User: The target is a 4'-phosphopantetheinyl transferase family protein from an unclassified Pedobacter.

Target sequence: MIGNDIVDLRKAEKESNWRRPGYLEKLFTPEEQAMIQSAALPDQMVWLLWSMKESAYKIMSRRRNLRSFAPRKLVCRHLNLTEQSAAGQVTYEQDQYYTSSIVNPGYVYTIACEHKDDLAKVHSIISPPHSNYAYSLSGSVSHHGRYLALADLSL

Starting minibinder: DIEKLLKRFIEAIEDPKASAESIQEAYEKVFDNNDDLLPKFKKVFKKFMKKFEKNNNDHAFDELMAHFRRLGIFLDDDDEIVIFI

A model of the two together, with the target as the first chain:
């Protein structure tokens, strides 16, 4: 099972004031807050960590038939960020999810898988927001602002 | 009427062809003019979530919930509505 999340960084800036007092403390662990504080681009880091939590949550909520969202319990770990990509993990209780991300000035796009080896098998299409699409039972859909993202496992 | 506004917002979000502008416009109709509606919105939103029992294949509802979460609106694990706008 896979999850995805795309964040339009321009749209997110207009929609969210994550610098408001109390925001980071409510949504992020102390370790994640430290990553945001020390990042060269804090806005990008906020939404990267968010997209990791959200993509993992899509798997977890489906598996557990769960509607509640506990972002501080969806713990981002082992994040390795390069100029244009990131790899990491999300832990929720005894469950672990593996993430891969595309990072650029326009958006952050994250996929999550239950198995690390499946990350290389995921095919994603990022397209304009009004594109027609179909999804499979194993696929995931995310859209935000200027972007529609479709992810599916290929053989 | 909050129920009407929420229904219109959901319809805007459920359209897979929805634009960033149409989603933002629908959001603004619910929230930007009506800070005093937040307590009522919490109740209506909770009832709405219970009303929309889902299988895993309802992408429209899942995307609506993802949009709310990005706006800082979600149901935490104590069954309380969190709002950070």
């Amino acid at each position: 099972m896979i999850g995805n999340d795309i964040v339009d960084l321009r749209k997110a800036e207009k929609e969210s004031n994550w610098r408001r007092p109390g925001y980071l403390e409510k949504l992020f662990t102390p370790e994640e807050q430290a990553m945001i504080q020390s990042a060269a681009l804090p806005d990008q880091m906020v939404w990267l960590l968010w997209s990791m939590k959200e993509s993992a949550y899509k798997i977890m909520s489906r598996r557990r038939n769960l509607r509640s969202f506990a972002p501080r319990k969806l713990v981002c770990r082992h994040l390795n960020l390069t100029e244009q990509s990131a790899a990491g993990q999300v832990t929720y209780e005894q469950d672990q999810y593996y993430t891969s991300s595309i990072v650029n000035p326009g958006y952050v796009y994250t996929i999550a898988c239950e198995h690390k080896d499946d990350l290389a098998k995921v095919h994603s299409i990022i397209s304009p927001p009004h594109s027609n699409y179909a999804y499979s039972l194993s696929g995931s859909v995310s859209h935000h602002g200027r972007y529609l993202a479709l992810a599916d496992l290929s053989l | 009427d909050i129920e009407k506004l929420l229904k219109r917002f959901i319809e805007a979000i459920e359209d897979p062809k929805a634009s960033a502008e149409s989603i933002q416009e629908a959001y603004e109709k619910v929230f930007d003019n009506n800070d005093d509606l937040l307590p009522k919105f919490k109740k209506v939103f909770k009832k709405f979530m219970k009303k929309f029992e889902k299988n895993n294949n309802d992408h429209a509802f899942d995307e609506l919930m993802a949009h709310f979460r990005r706006l800082g609106i979600f149901l935490d694990d104590d069954d309380e509505i969190v709002i950070f706008i």

Every structure and binding verdict here comes from computation rather than experiment.

Would the binder change Asp77Phe be a gain or a loss for binding?

Model: A predicted loss. Asp77, in a binder loop, forms a salt bridge with the target's Lys73. Phenylalanine finds no lasting partner and the binder shifts, suggesting that the charge pair helps position it.

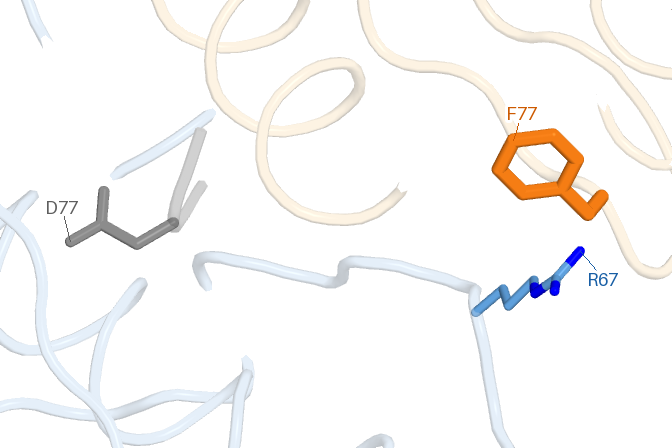
Asp77Phe near target Arg67, with the old side chain gray, the new one orange and target residues blue. The close-ups each come from a single predicted structure, whose polar contacts are dashed; some don't hold up in repeat predictions, and the text doesn't count them.

User: How does Gln24Glu compare with the baseline?

Model: It probably matches it. Gln24, in the binder's second helix, only grazes target Lys11 and Glu15, and glutamate makes no stable contact, so little seems at stake.

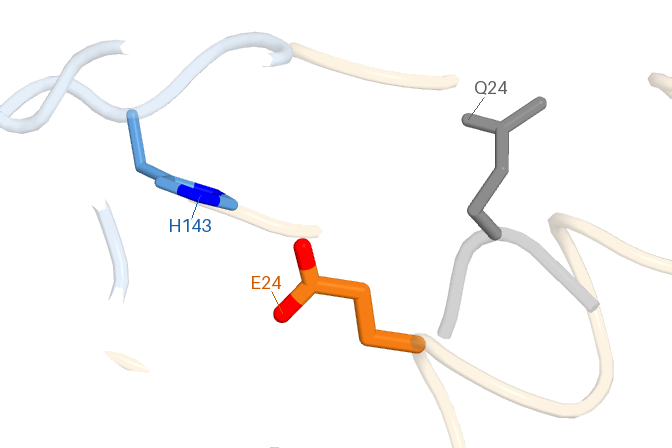
Gln24Glu with target His143.

User: Is the Lys54Ala mutant better, worse or a tie?

Model: A predicted tie. Neither residue engages the target from this third-helix position. The binder moves and its Glu63 loses a salt bridge to target Lys58, apparently at little cost.

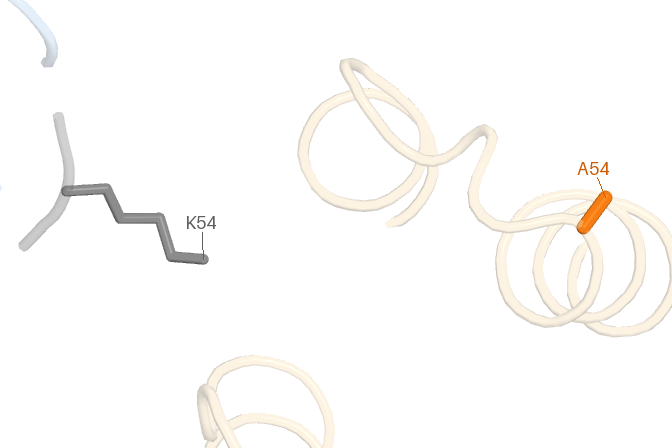
Lys54Ala, with no target residue close enough to draw.

User: Would Leu71Lys help or hurt binding?

Model: It is predicted to help, and becomes the baseline. Leu71, in the binder's fourth helix, rests against the target's acidic Glu15. Lysine keeps that packing and adds a salt bridge, plausibly a better match for a carboxylate. Binder Glu28 also pairs with target Lys11, though it comes near the like-charged Glu15.

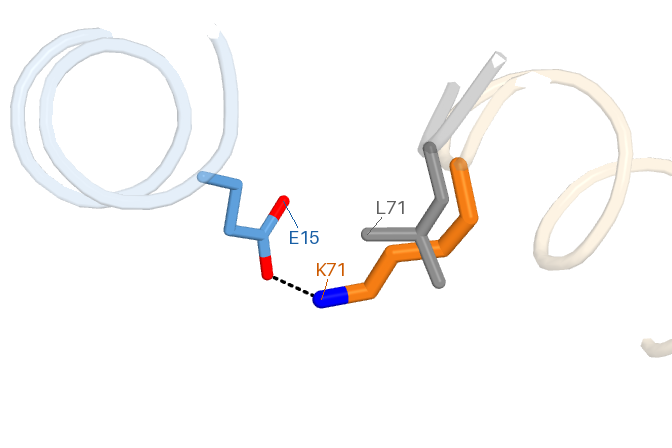
Leu71Lys with target Glu15.

User: How does Glu53Ile measure up?

Model: It probably underperforms the baseline. Glu53, in the binder's third helix, forms a salt bridge with target Arg67. Isoleucine touches the arginine but cannot balance its charge. Binder Asp62 picks up Arg67 while losing target Arg62, which seems a poor trade.

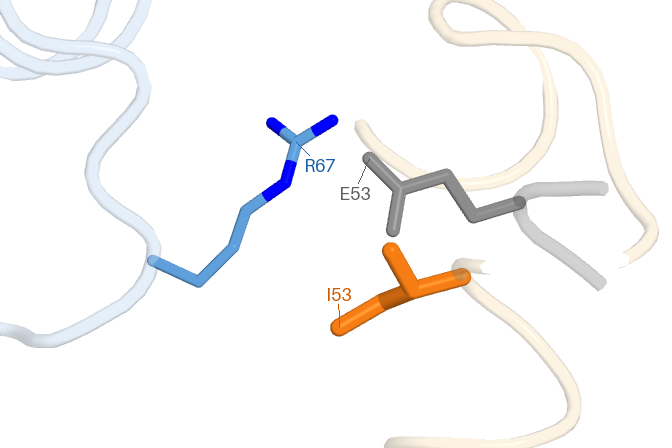
Glu53Ile with target Arg67.

User: Better, worse or tie for Gln24Tyr?

Model: A tie, as modelled. Tyrosine turns a glancing contact into a hydrogen bond with target Glu15, while binder Asp77 loses one to target Ser68. Like glutamate here, it brings no net benefit.

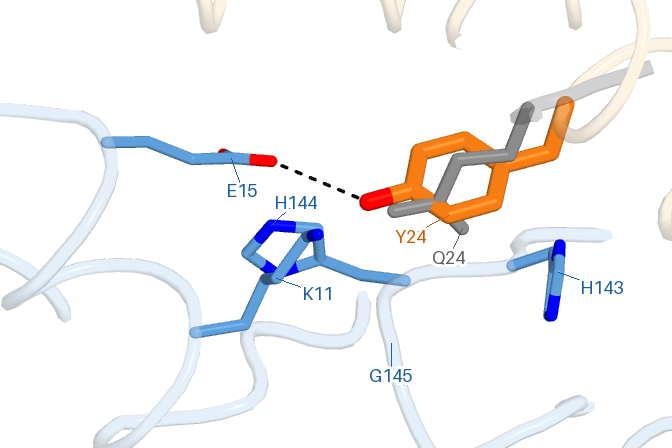
Gln24Tyr with target Lys11, Glu15, His143, His144 and Gly145.

User: Is Asp15Val a gain or a loss?

Model: A computed loss. Neither side chain in this binder loop holds on to the target. Binder Phe61 comes away from target Arg67, but the contacts do not reveal why.

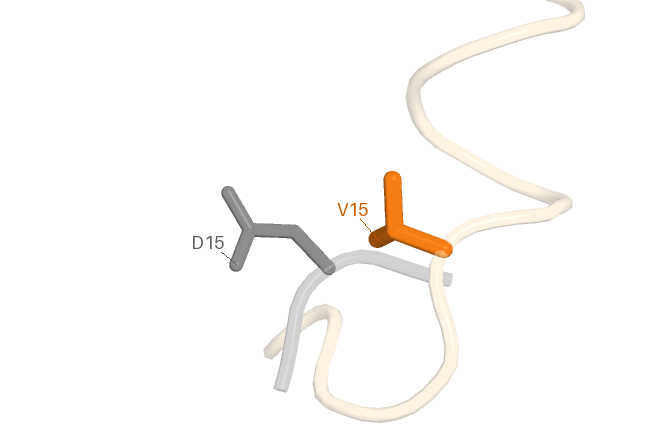
Asp15Val, with no target residue within drawing range.

User: How does Phe74Trp fare against the baseline?

Model: It probably outperforms it, and is carried forward. Phe74, on the binder's first strand, lies against target Leu27, Phe69 and Pro71. Tryptophan covers the same hydrophobic patch and adds a hydrogen bond to the Phe69 backbone. Its larger ring and NH donor likely both suit the site. Binder Ala20 also meets the target, while binder Glu28 leaves Lys11 and Glu15.

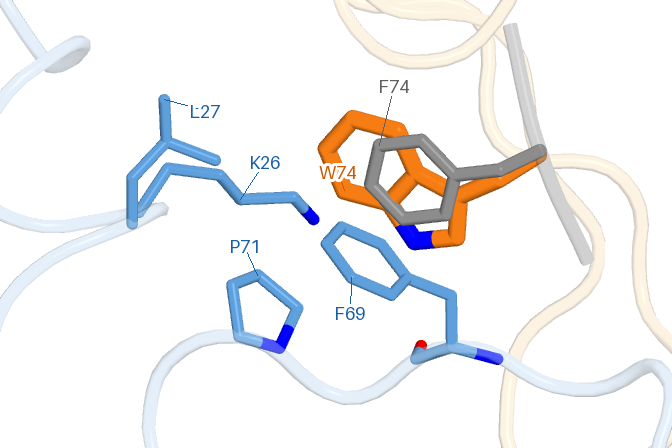
Phe74Trp with target Lys26, Leu27, Phe69 and Pro71.

User: Would you call Leu75Ile better, worse or a tie?

Model: A predicted tie. This binder strand position hydrogen-bonds to target Phe69 backbone to backbone, which isoleucine can do just as leucine does.

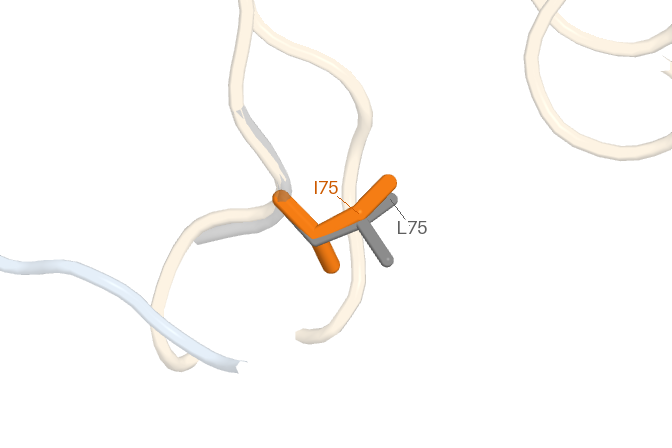
Leu75Ile, with no target residue near enough to show.

User: Does binding gain or lose from Ala20Ser?

Model: It is predicted to gain, and this mutant becomes the baseline. Ala20, in the binder's second helix, has a backbone hydrogen bond with target Lys14 and touches Ser16; serine keeps neither. Elsewhere, binder Glu28 regains target Lys11 and binder His59 meets target Gly139. The benefit may be indirect, as the local contacts do not explain it.

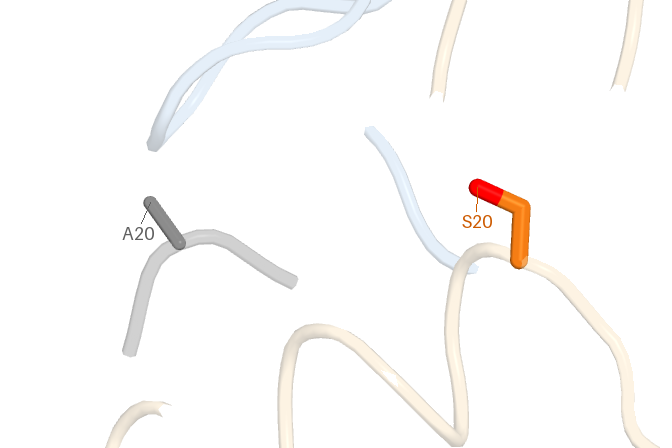
Ala20Ser, with no target residue close enough to draw.

User: How does Leu38Glu compare?

Model: It probably falls far below the baseline. Neither residue has a stable target contact from the binder's third helix, yet the binder shifts. Perhaps leucine supports the binder's own fold in a way a charged residue cannot.

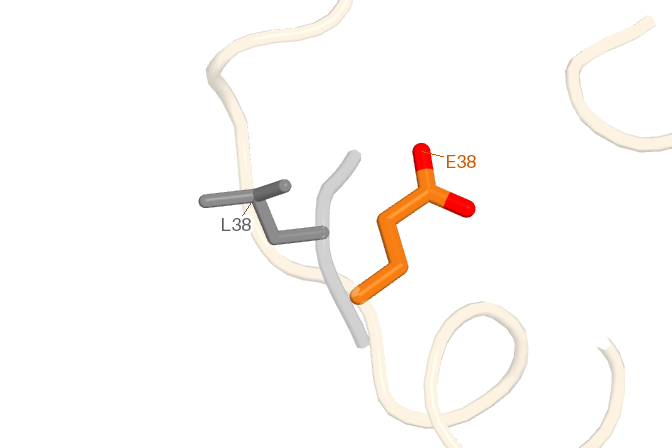
Leu38Glu, with no target residue within drawing range.

User: Is Phe84Leu better, worse or a tie?

Model: A computed tie. Near the binder's C-terminus, leucine nestles against target Tyr23, Lys26 and Leu27 just as phenylalanine does. Hydrophobic bulk seems sufficient without an aromatic ring.

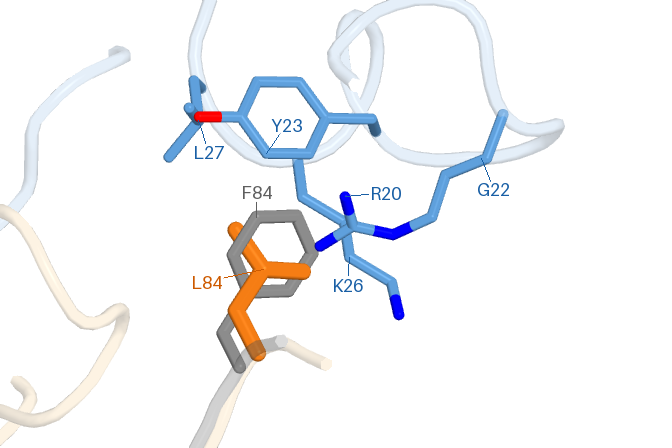
Phe84Leu with target Arg20, Gly22, Tyr23, Lys26 and Leu27.

User: Would Met65Leu be a gain or a loss?

Model: A large predicted loss. Met65, in the binder's fourth helix, has no lasting target contact, and leucine merely brushes target Arg67. The contacts hardly explain the drop; the branched side chain may fit the binder's own packing less well.

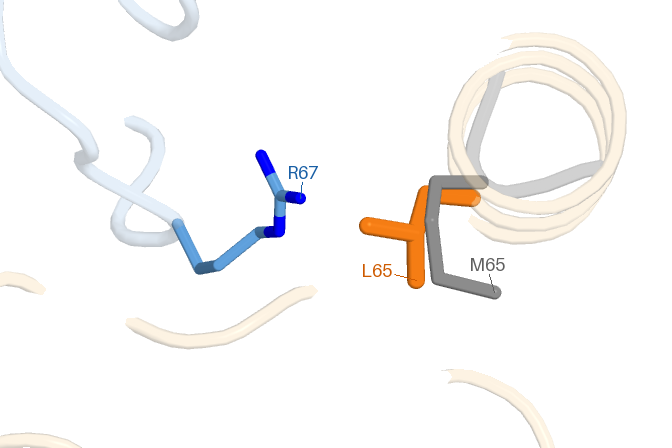
Met65Leu with target Arg67.

User: How does Asp76Glu stand against the baseline?

Model: It probably underperforms by a wide margin. Asp76, on the binder's first strand, lightly touches target Ser68 and Phe69. The longer glutamate instead forms a salt bridge with target Lys26, while binder His59 trades target Val141 for Tyr135. The extra reach may disturb the fit, but the cause is unclear.

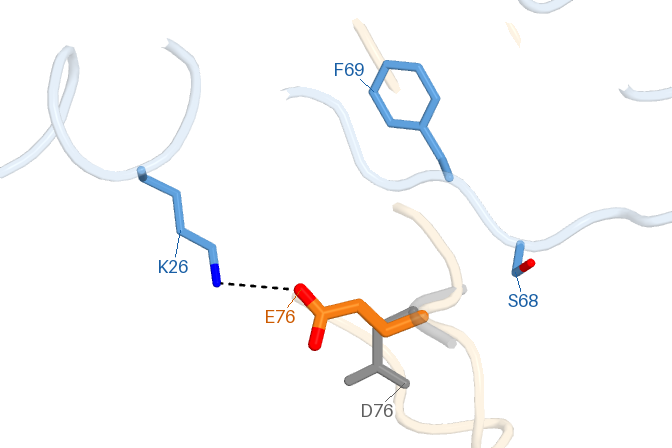
Asp76Glu with target Lys26, Ser68 and Phe69.

User: Better, worse or tie for Glu53Pro?

Model: Far worse, as predicted. The salt bridge to target Arg67 disappears, as with isoleucine, but proline offers no contact in return and the binder shifts. It may also distort the helix, since it lacks a backbone NH.

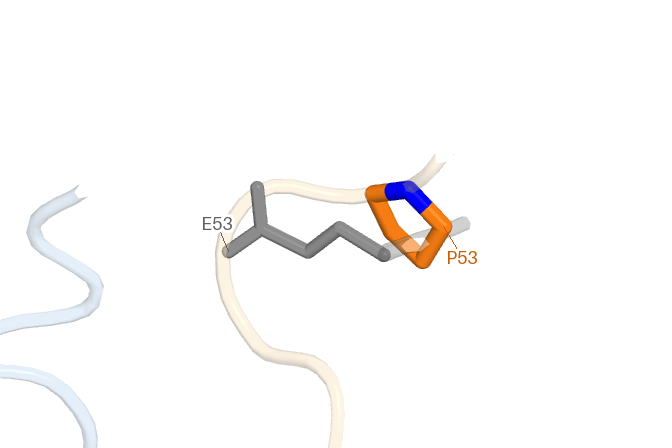
Glu53Pro, with no target residue near enough to show.

User: Is Trp74Ala a gain or a loss?

Model: A large predicted loss. Alanine gives up the packing against target Leu27 and Pro71 and the hydrogen bond to Phe69, which it now only skims. The binder moves, and its Leu75 loses the backbone bond to Phe69 too. The large ring appears to anchor this strand.

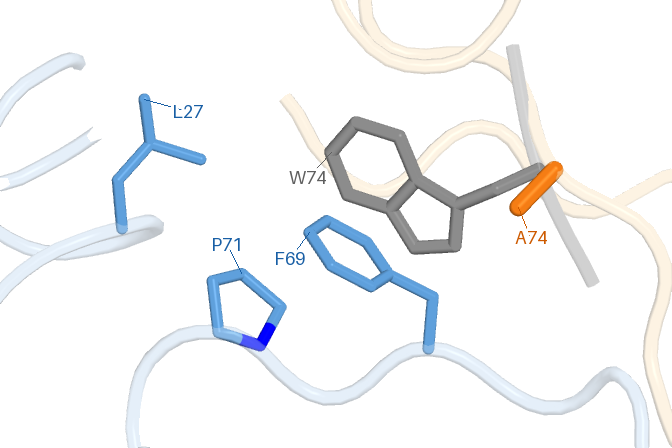
Trp74Ala with target Leu27, Phe69 and Pro71.

User: Which design is best overall?

Model: The one combining Ala20Ser/Leu71Lys/Phe74Trp. It is predicted to bind far better than the starting design, with a confidently modelled interface.

Final sequence: DIEKLLKRFIEAIEDPKASSESIQEAYEKVFDNNDDLLPKFKKVFKKFMKKFEKNNNDHAFDELMAHFRRKGIWLDDDDEIVIFI

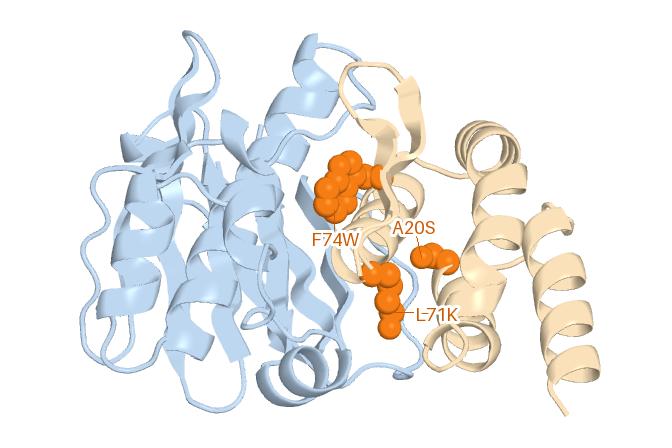
The final complex, with the target pale blue, the binder pale orange and the changed side chains as orange spheres.

User: What does this target want from a binder?

Model: The predictions favor a large aromatic at binder position 74, preferably tryptophan, over target Leu27, Phe69 and Pro71, with the backbone of position 75 bonded to Phe69. At binder position 84, either phenylalanine or leucine serves against target Tyr23, Lys26 and Leu27.

They also favor complementary charges: the binder's Lys71 facing target Glu15, its Glu53 facing Arg67, and its Asp77 facing Lys73. Binder Arg69 and Arg70 pair with target Glu54 and Asp5, and binder Asp58 and Asp62 with target Arg62, though none of these was varied. Serine is preferred to alanine at binder position 20 for unclear reasons, while positions 24 and 54 tolerate the changes tried.

The predictions argue against shrinking position 74, removing the acids at 53 or 77, or lengthening Asp76, even for a new salt bridge. Binder Asp15, Leu38 and Met65 also look best left alone, although they make no lasting contact with the target.